Client: The target is a heavy-metal-associated domain-containing protein from Pseudomonadota.

Target sequence: MQFRIEDMTCGGCVRRVTKAVQSVDPDAVVDADVAGRQVRVSSTAPEAQIVAALEGAGYPPSQGR

Starting antibody Fv, with heavy (HC) and light (LC) chains each numbered sequentially: VH: EVQLVQSGAEVKKPGASVKVSCKASGYTFTKYYMHWVRQAPGQGLEWIGYILPYSGRTTYARKFQGRVTMTADTSTSTVYMELSSLRSEDTAVYYCARPRIPTESGFAYWGQGTLVTVSS VL: DVQVTQSPSSLSASVGDRVTITCRSSQSLVDSDGINDLSWYLHKPGKAPQLLIYEASKRASGVPDRFSGSGSGTDFTLTISSLQPEDFATYYCQQGYYLPYTFGQGTKVEIK

Computed backbone of the complex, before any changes:
């Protein structure tokens, strides 16, 4: 699953996004493109749960995959 | 145990390229960003960039953009850093490093270092 | 790029002394959870750097409790409460919040 995250502008932001995703799925792999404001998530968790965690962390995705 | 084992020292001429390897063991290679840091003689530490072996995605410090290429080989659990158009100021010890867990910024694990000497 | 500047650049001290090193960042390193992405390293010639402190104040595994970190935002301190012979080294702070990650210029701690 792939998300555009406009607020992901820094290295610390990547770790925050990673933490939010891994709070839902500890085994998730978070592949962040900071320059492109995009993240690819490898997870078996429902996308809605991943999106809710990202929103709750202050990194709301602006588009889906 | 986590181990990062780097390739041996290299001597290069200005204008050449060097490719340093970092072989990882003791953890799930694809899940962790691998960072590269260097130290020139008499200088401090300098961050070069990182790669995520899962996808091959890289981020480089602007200073090295255009001269550095990082790649990963998941079949051998090895990361490579290639630096081109070498200059004498690129003489340094090059380290691979990674954090303890993906959510930490501090580098808990380091390779032993690879001395690259650039001389005419 | 975000700069981190250490003070002092060098110091001489005796075994048993309390040593304090400061690190100042050109931008705040605190995130929205209150986490400061500031790390401290010990570095000896011929060896890889050793992580001492991460997130400004947390000791890395196996690091003696004489090492402590403090500070938030832009101003950070590493304290060695009672300097030991093995502590003579160069110390670096590192910000890991903004890309590119940057290190301080180093503080060399020498035996008096």

Consultant: Every structure and binding effect here is a computer prediction, not a measurement.

Client: With asparagine in place of LC Tyr101, would you call the result a stronger or weaker binder?

Consultant: Neither; predicted binding is comparable. In CDR-L3, the tyrosine rests against target Gly11 and hydrogen-bonds to target Arg15. The shorter asparagine makes no lasting contact, while HC Arg57 picks up one with target Ala32. The tyrosine seems dispensable here, but the starting sequence remains the working design.

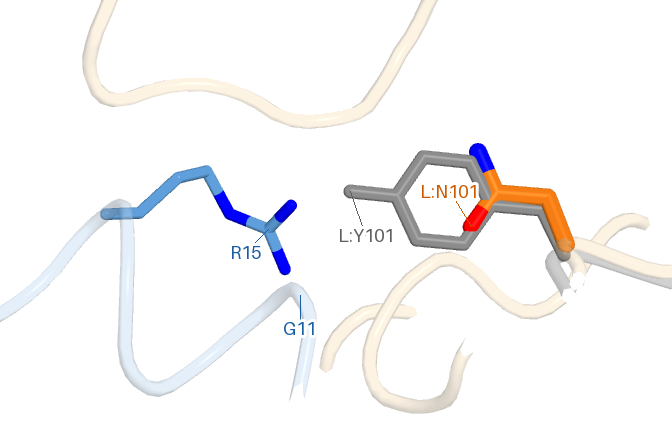
Asparagine in place of LC Tyr101 near target Gly11 and Arg15, with the old side chain gray, the new one orange and target residues blue. Each close-up shows one of several predicted models, with close polar atoms joined by dashes; a bond that most other predictions lack is treated as absent in the text.

Client: Imagine a variant with arginine in place of HC Lys31, valine in place of HC Thr103 and serine in place of HC Glu104. How would its affinity compare?

Consultant: Predicted affinity is far lower. In the working design, HC Lys31 in CDR-H1 forms a salt bridge with target Asp27. In CDR-H3, HC Thr103 lies against target Thr18 and Lys19, and HC Glu104 grazes target Arg15. The variant cannot be placed reliably on the target, and no single substitution can be blamed.

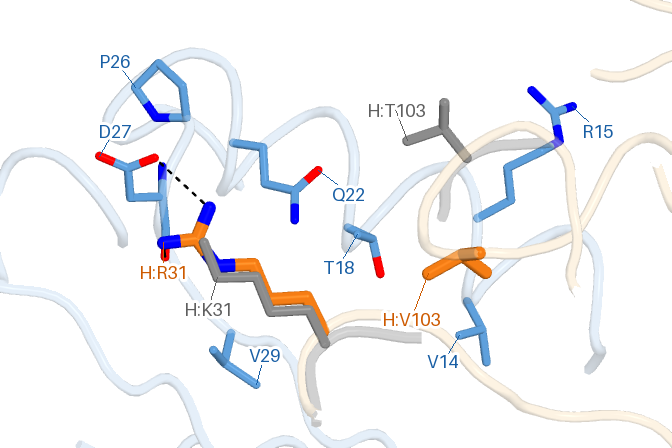
Valine in place of HC Thr103 and arginine in place of HC Lys31, near target Thr18, Gln22 and Asp27.

Client: Would histidine in place of HC Ser55 be an affinity-maturing change?

Consultant: No, it is predicted to erode affinity. This CDR-H2 serine hydrogen-bonds to Asp31 on a target strand. A bulky ring may not fit where a small hydroxyl does, though the variant's binding mode is too uncertain to confirm that.

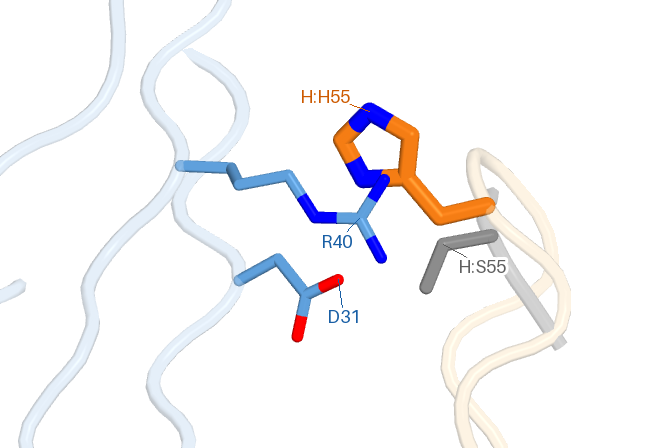
Histidine in place of HC Ser55, near target Asp31 and Arg40.

Client: Is binding stronger or weaker with asparagine in place of HC Ser55, glutamine in place of LC Asp33 and methionine in place of LC Tyr98?

Consultant: Weaker, by prediction. LC Asp33 in CDR-L1 forms salt bridges with target Arg16 and Lys19, and LC Tyr98 only brushes target Cys10. The new contacts are unresolved. Replacing HC Ser55 again may cost its hydrogen bond, but the other substitutions could contribute.

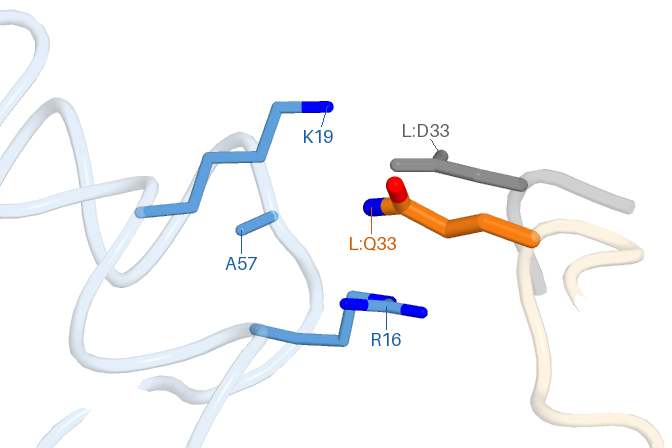
Glutamine in place of LC Asp33, near target Arg16 and Lys19.

Client: Suppose the only difference is histidine in place of HC Tyr32. How would affinity compare?

Consultant: Predicted affinity is far higher, and this becomes the working design. Neither residue at this CDR-H1 position steadily touches the target. Neighboring HC Lys31 gains contact with target Val29, while LC Ser32 loses its hydrogen bond to target Arg16. The loop may settle differently, but the contacts do not explain so large a gain.

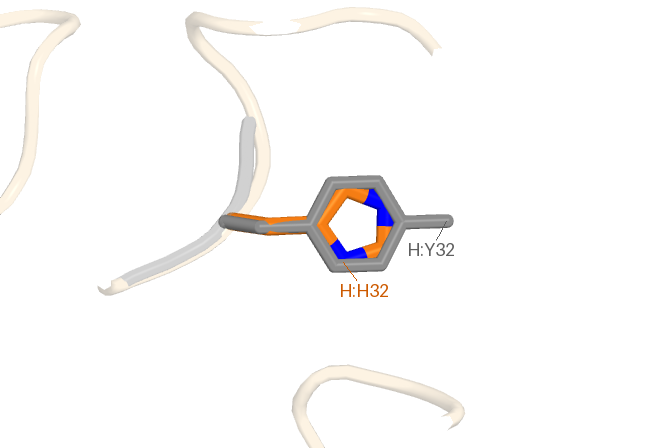
Histidine in place of HC Tyr32, with no target residue close enough to draw.

Client: Would histidine in place of HC Thr103 mature affinity?

Consultant: No, computed affinity drops sharply. The threonine nestles against Thr18 and Lys19 on a target helix, and with histidine no dependable complex emerges. I infer that the ring is too large for that spot.

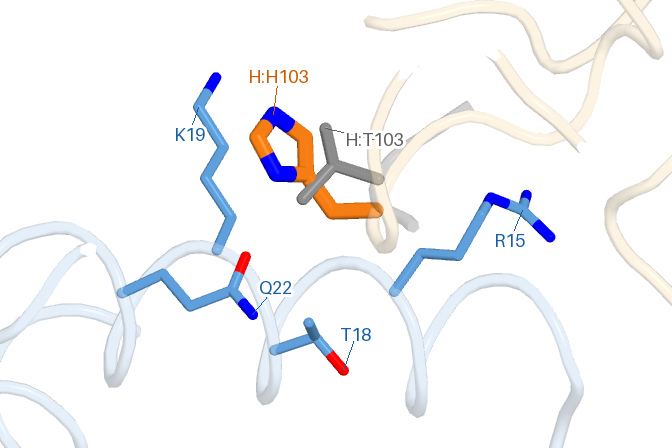
Histidine in place of HC Thr103, near target Thr18, Lys19 and Gln22.

Client: Take arginine in place of HC Lys31, lysine in place of HC Arg57 and leucine in place of LC Tyr97. Stronger or weaker?

Consultant: Far weaker in the prediction. HC Lys31 pairs with target Asp27, and HC Arg57 in CDR-H2 bridges target Asp31 and Asp33. LC Tyr97 in CDR-L3 covers target Cys10 and Gly12. The variant has no trustworthy placement despite keeping its charges. Lysine may span the aspartates less well than arginine's broad tip, but that substitution is not isolated.

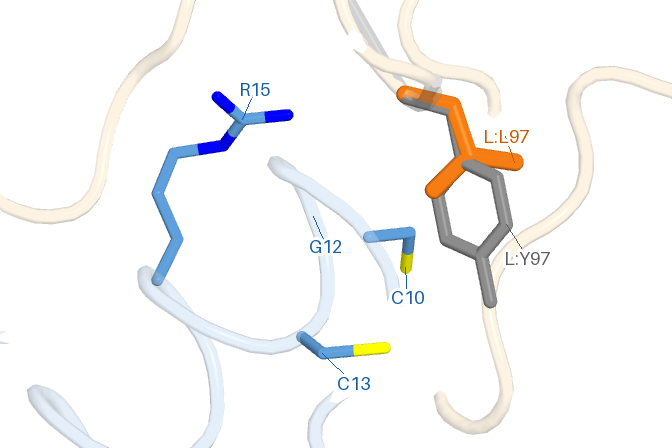
Leucine in place of LC Tyr97, near target Cys10, Gly12 and Cys13.

Client: Picture glutamine in place of HC Pro102, glutamate in place of LC Asp37 and aspartate in place of LC Tyr97. Where would affinity stand?

Consultant: It is expected to fall far below the working design's. HC Pro102 skims the target helix, LC Asp37 forms a salt bridge with target Arg15, and LC Tyr97 lies over target Cys10. With the variant's geometry uncertain, a looser CDR-H3, an overlong acid and a charge beside the cysteine are all possible causes.

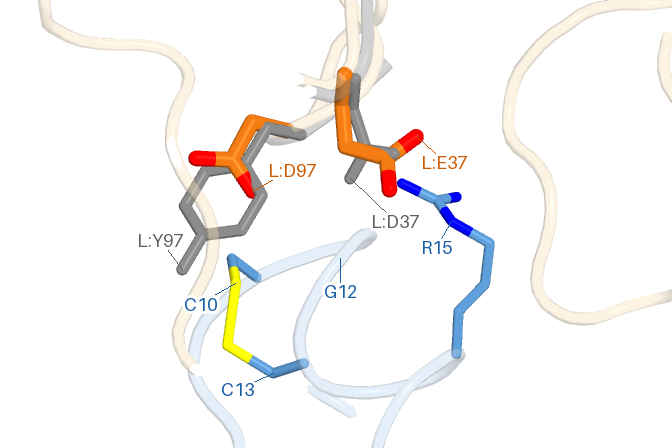
Aspartate in place of LC Tyr97 and glutamate in place of LC Asp37, laid onto the working design's pose near target Cys10, Gly12 and Arg15.

Client: Would methionine in place of HC Tyr54, lysine in place of LC Asp37 and threonine in place of LC Leu99 count as affinity maturation?

Consultant: No, they severely erode predicted affinity. HC Tyr54 leans on target Val29 and hydrogen-bonds to target Ser42, while LC Leu99 meets target Val34. No clear binding mode emerges for the variant. Lysine at LC 37 could turn attraction to target Arg15 into repulsion, though lost packing may matter too.

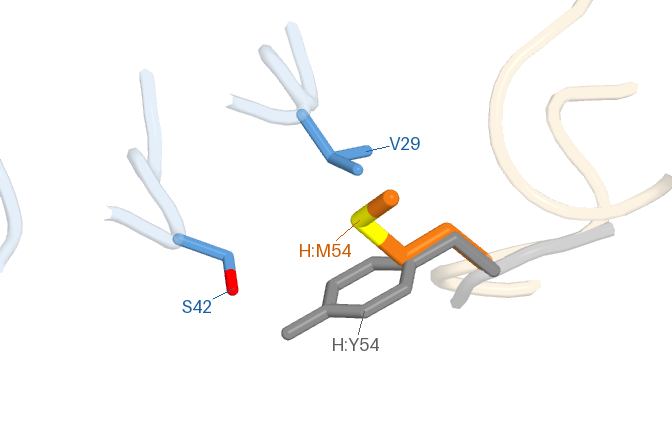
Methionine in place of HC Tyr54, laid onto the working design's pose near target Val29 and Ser42.

Client: With alanine in place of HC Ser105, tyrosine in place of LC Gly96 and glutamate in place of LC Tyr101, is the binder stronger or weaker?

Consultant: Much weaker, as modelled. All the original residues meet target Arg15: the serine by packing, the glycine through a backbone hydrogen bond and the tyrosine through another hydrogen bond. The replacements cannot be positioned with confidence. A ring where glycine sits might crowd the arginine, but the effects cannot be separated.

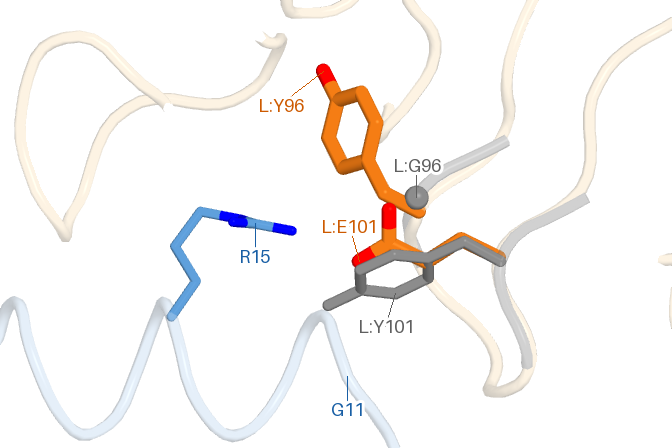
Tyrosine in place of LC Gly96 and glutamate in place of LC Tyr101, near target Gly11 and Arg15.

Client: Imagine just valine in place of LC Asp33. How would affinity compare?

Consultant: Predicted affinity is higher, so valine joins the working design. The aspartate's salt bridge with target Arg16 gives way to a glancing contact, and the HC Thr103 backbone gains a hydrogen bond to that arginine. Removing the acid may free the arginine for another partner. An exposed salt bridge can be worth little, since water competes for both charges.

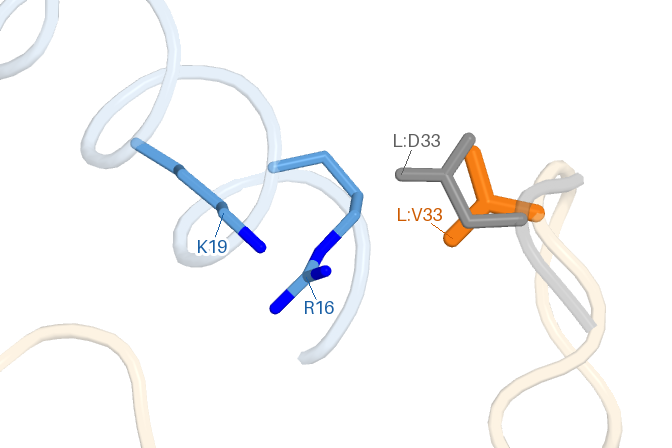
Valine in place of LC Asp33, near target Arg16 and Lys19.

Client: Would histidine in place of HC Tyr54, valine in place of LC Ser32 and alanine in place of LC Tyr101 mature affinity?

Consultant: No, computed affinity falls steeply. The histidine still touches target Val29 but loses target Ser42, and the alanine reaches neither target Gly11 nor Arg15. The HC Thr103 bond to target Arg16 also goes. Closer packing of LC Val32 on target Tyr59 and LC Val33 on target Arg16 does not compensate. Since asparagine is tolerated at LC 101, I suspect the loss of HC Tyr54, without proof.

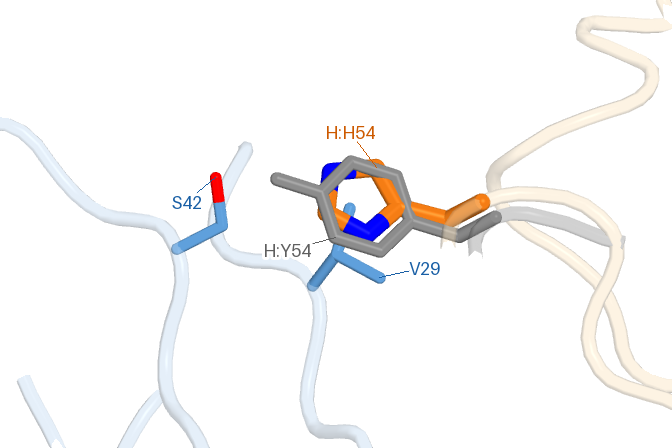
Histidine in place of HC Tyr54, near target Val29 and Ser42.

Client: Does tryptophan in place of LC Asp31 make a stronger or weaker binder?

Consultant: A far weaker one is predicted. This CDR-L1 aspartate lies against target Arg16 and forms a salt bridge with it. Tryptophan removes the charge and adds bulk, and either could explain why the variant finds no convincing fit.

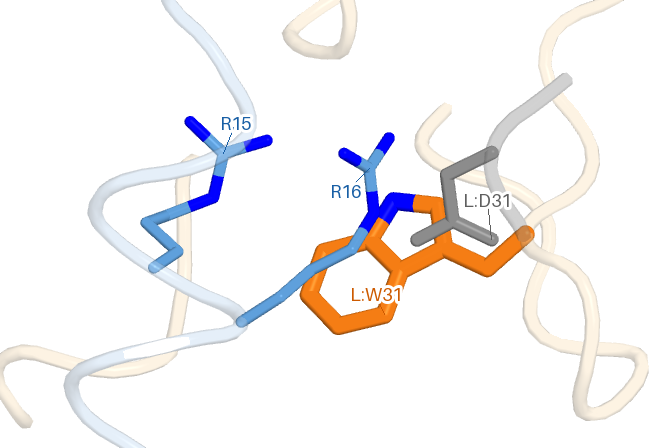
Tryptophan in place of LC Asp31, near target Arg15 and Arg16.

Client: Consider tryptophan in place of HC Tyr33, glutamate in place of HC Pro99 and glutamate in place of LC Asp31. How would affinity compare?

Consultant: Modelled affinity is higher, and all three enter the working design. HC Glu99 in CDR-H3 forms a salt bridge with target Arg15, where proline has no stable contact. LC Glu31 keeps the bridge to target Arg16. HC Trp33 only grazes target Val30 and Ala32, giving up the tyrosine's hydrogen bonds to their backbone. The HC Lys31 bridge to target Asp27 and the HC Thr103 bond to target Arg16 also disappear. The new charge pair may outweigh these losses, but the gain belongs to the set.

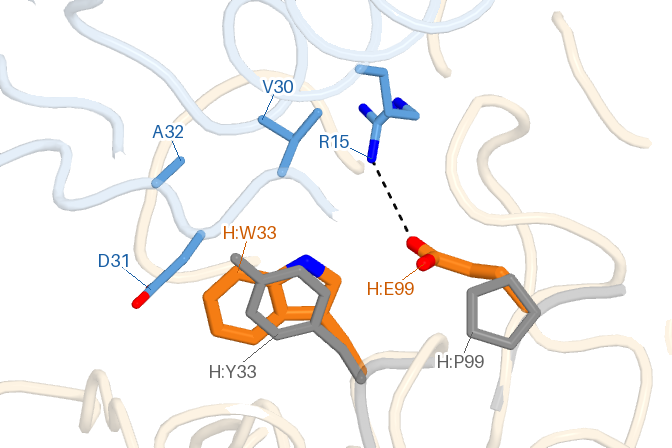
Tryptophan in place of HC Tyr33 and glutamate in place of HC Pro99, near target Arg15, Val30 and Ala32.

Client: Would arginine in place of HC Leu52, serine in place of LC Gly96 and threonine in place of LC Tyr101 be affinity-maturing?

Consultant: No, a large loss is predicted. HC Leu52 in CDR-H2 sits against target Asp31, and both LC residues hydrogen-bond to target Arg15. An arginine near an aspartate sounds attractive, yet the variant has no well-defined bound position. Crowding at either site is plausible.

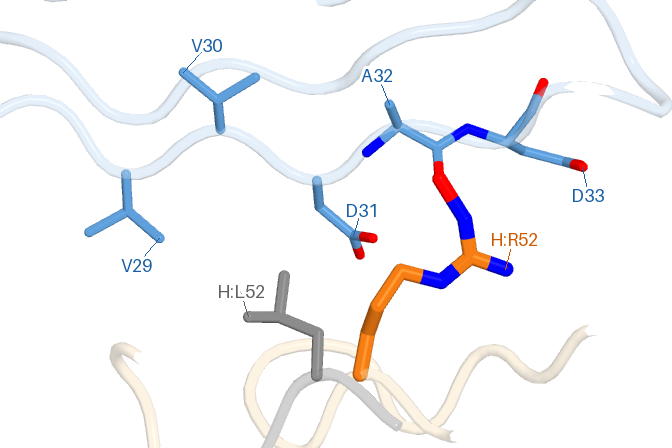
Arginine in place of HC Leu52, near target Val29, Asp31 and Asp33.

Client: And leucine in place of LC Tyr97 by itself: stronger or weaker?

Consultant: Neither; predicted binding is about the same, so the working design stands. Leucine keeps the contact with target Cys10 and the backbone hydrogen bonds to target Gly11 and Gly12, which need no aromatic ring. Packing around those glycines shifts, HC Lys31 regains target Asp27, and HC Thr103 regains target Arg16. This suggests that the earlier variant containing this leucine suffers from its HC substitutions, although the background differs.

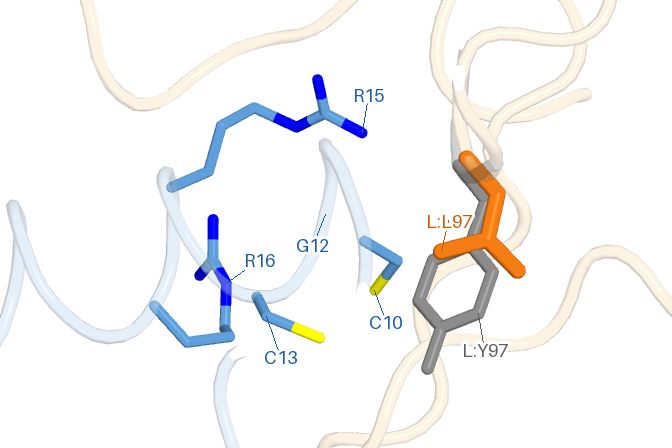
Leucine in place of LC Tyr97, near target Cys10, Gly12 and Arg16.

Client: Which design comes out best overall?

Consultant: The one carrying HC His32, HC Trp33, HC Glu99, LC Glu31 and LC Val33. It is predicted to bind far better than the start, with a confidently modelled interface.

Its sequence: VH: EVQLVQSGAEVKKPGASVKVSCKASGYTFTKHWMHWVRQAPGQGLEWIGYILPYSGRTTYARKFQGRVTMTADTSTSTVYMELSSLRSEDTAVYYCARERIPTESGFAYWGQGTLVTVSS VL: DVQVTQSPSSLSASVGDRVTITCRSSQSLVESVGINDLSWYLHKPGKAPQLLIYEASKRASGVPDRFSGSGSGTDFTLTISSLQPEDFATYYCQQGYYLPYTFGQGTKVEIK

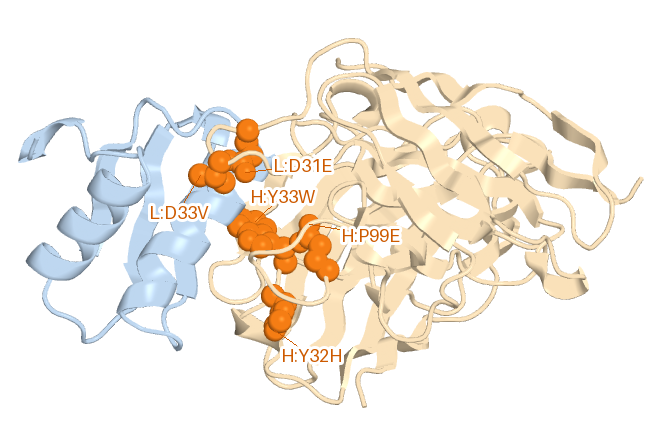
The whole final complex, with the target pale blue, the binder pale orange and side chains that differ from the start as orange spheres.

Client: What does this target want from a binder?

Consultant: The predictions favor well-placed acids facing the target's helical arginines: HC Glu99 and LC Asp37 for Arg15, and aspartate or glutamate at LC 31 for Arg16. More acid is not always better, as valine is preferred at LC 33. Along the target's strands, they favor keeping HC Leu52 for packing, HC Tyr54 and HC Ser55 for hydrogen bonds, and HC Arg57 for target Asp31 and Asp33, though only the serine is varied alone. Histidine is preferred at HC 32, just outside the contact surface.

LC 97 holds the target's glycines through its backbone and accepts tyrosine or leucine, while LC 101 tolerates asparagine. The predictions argue against bulky rings at HC 55, HC 103 and LC 31 and, less certainly, against replacing LC Gly96 or putting a positive charge at LC 37.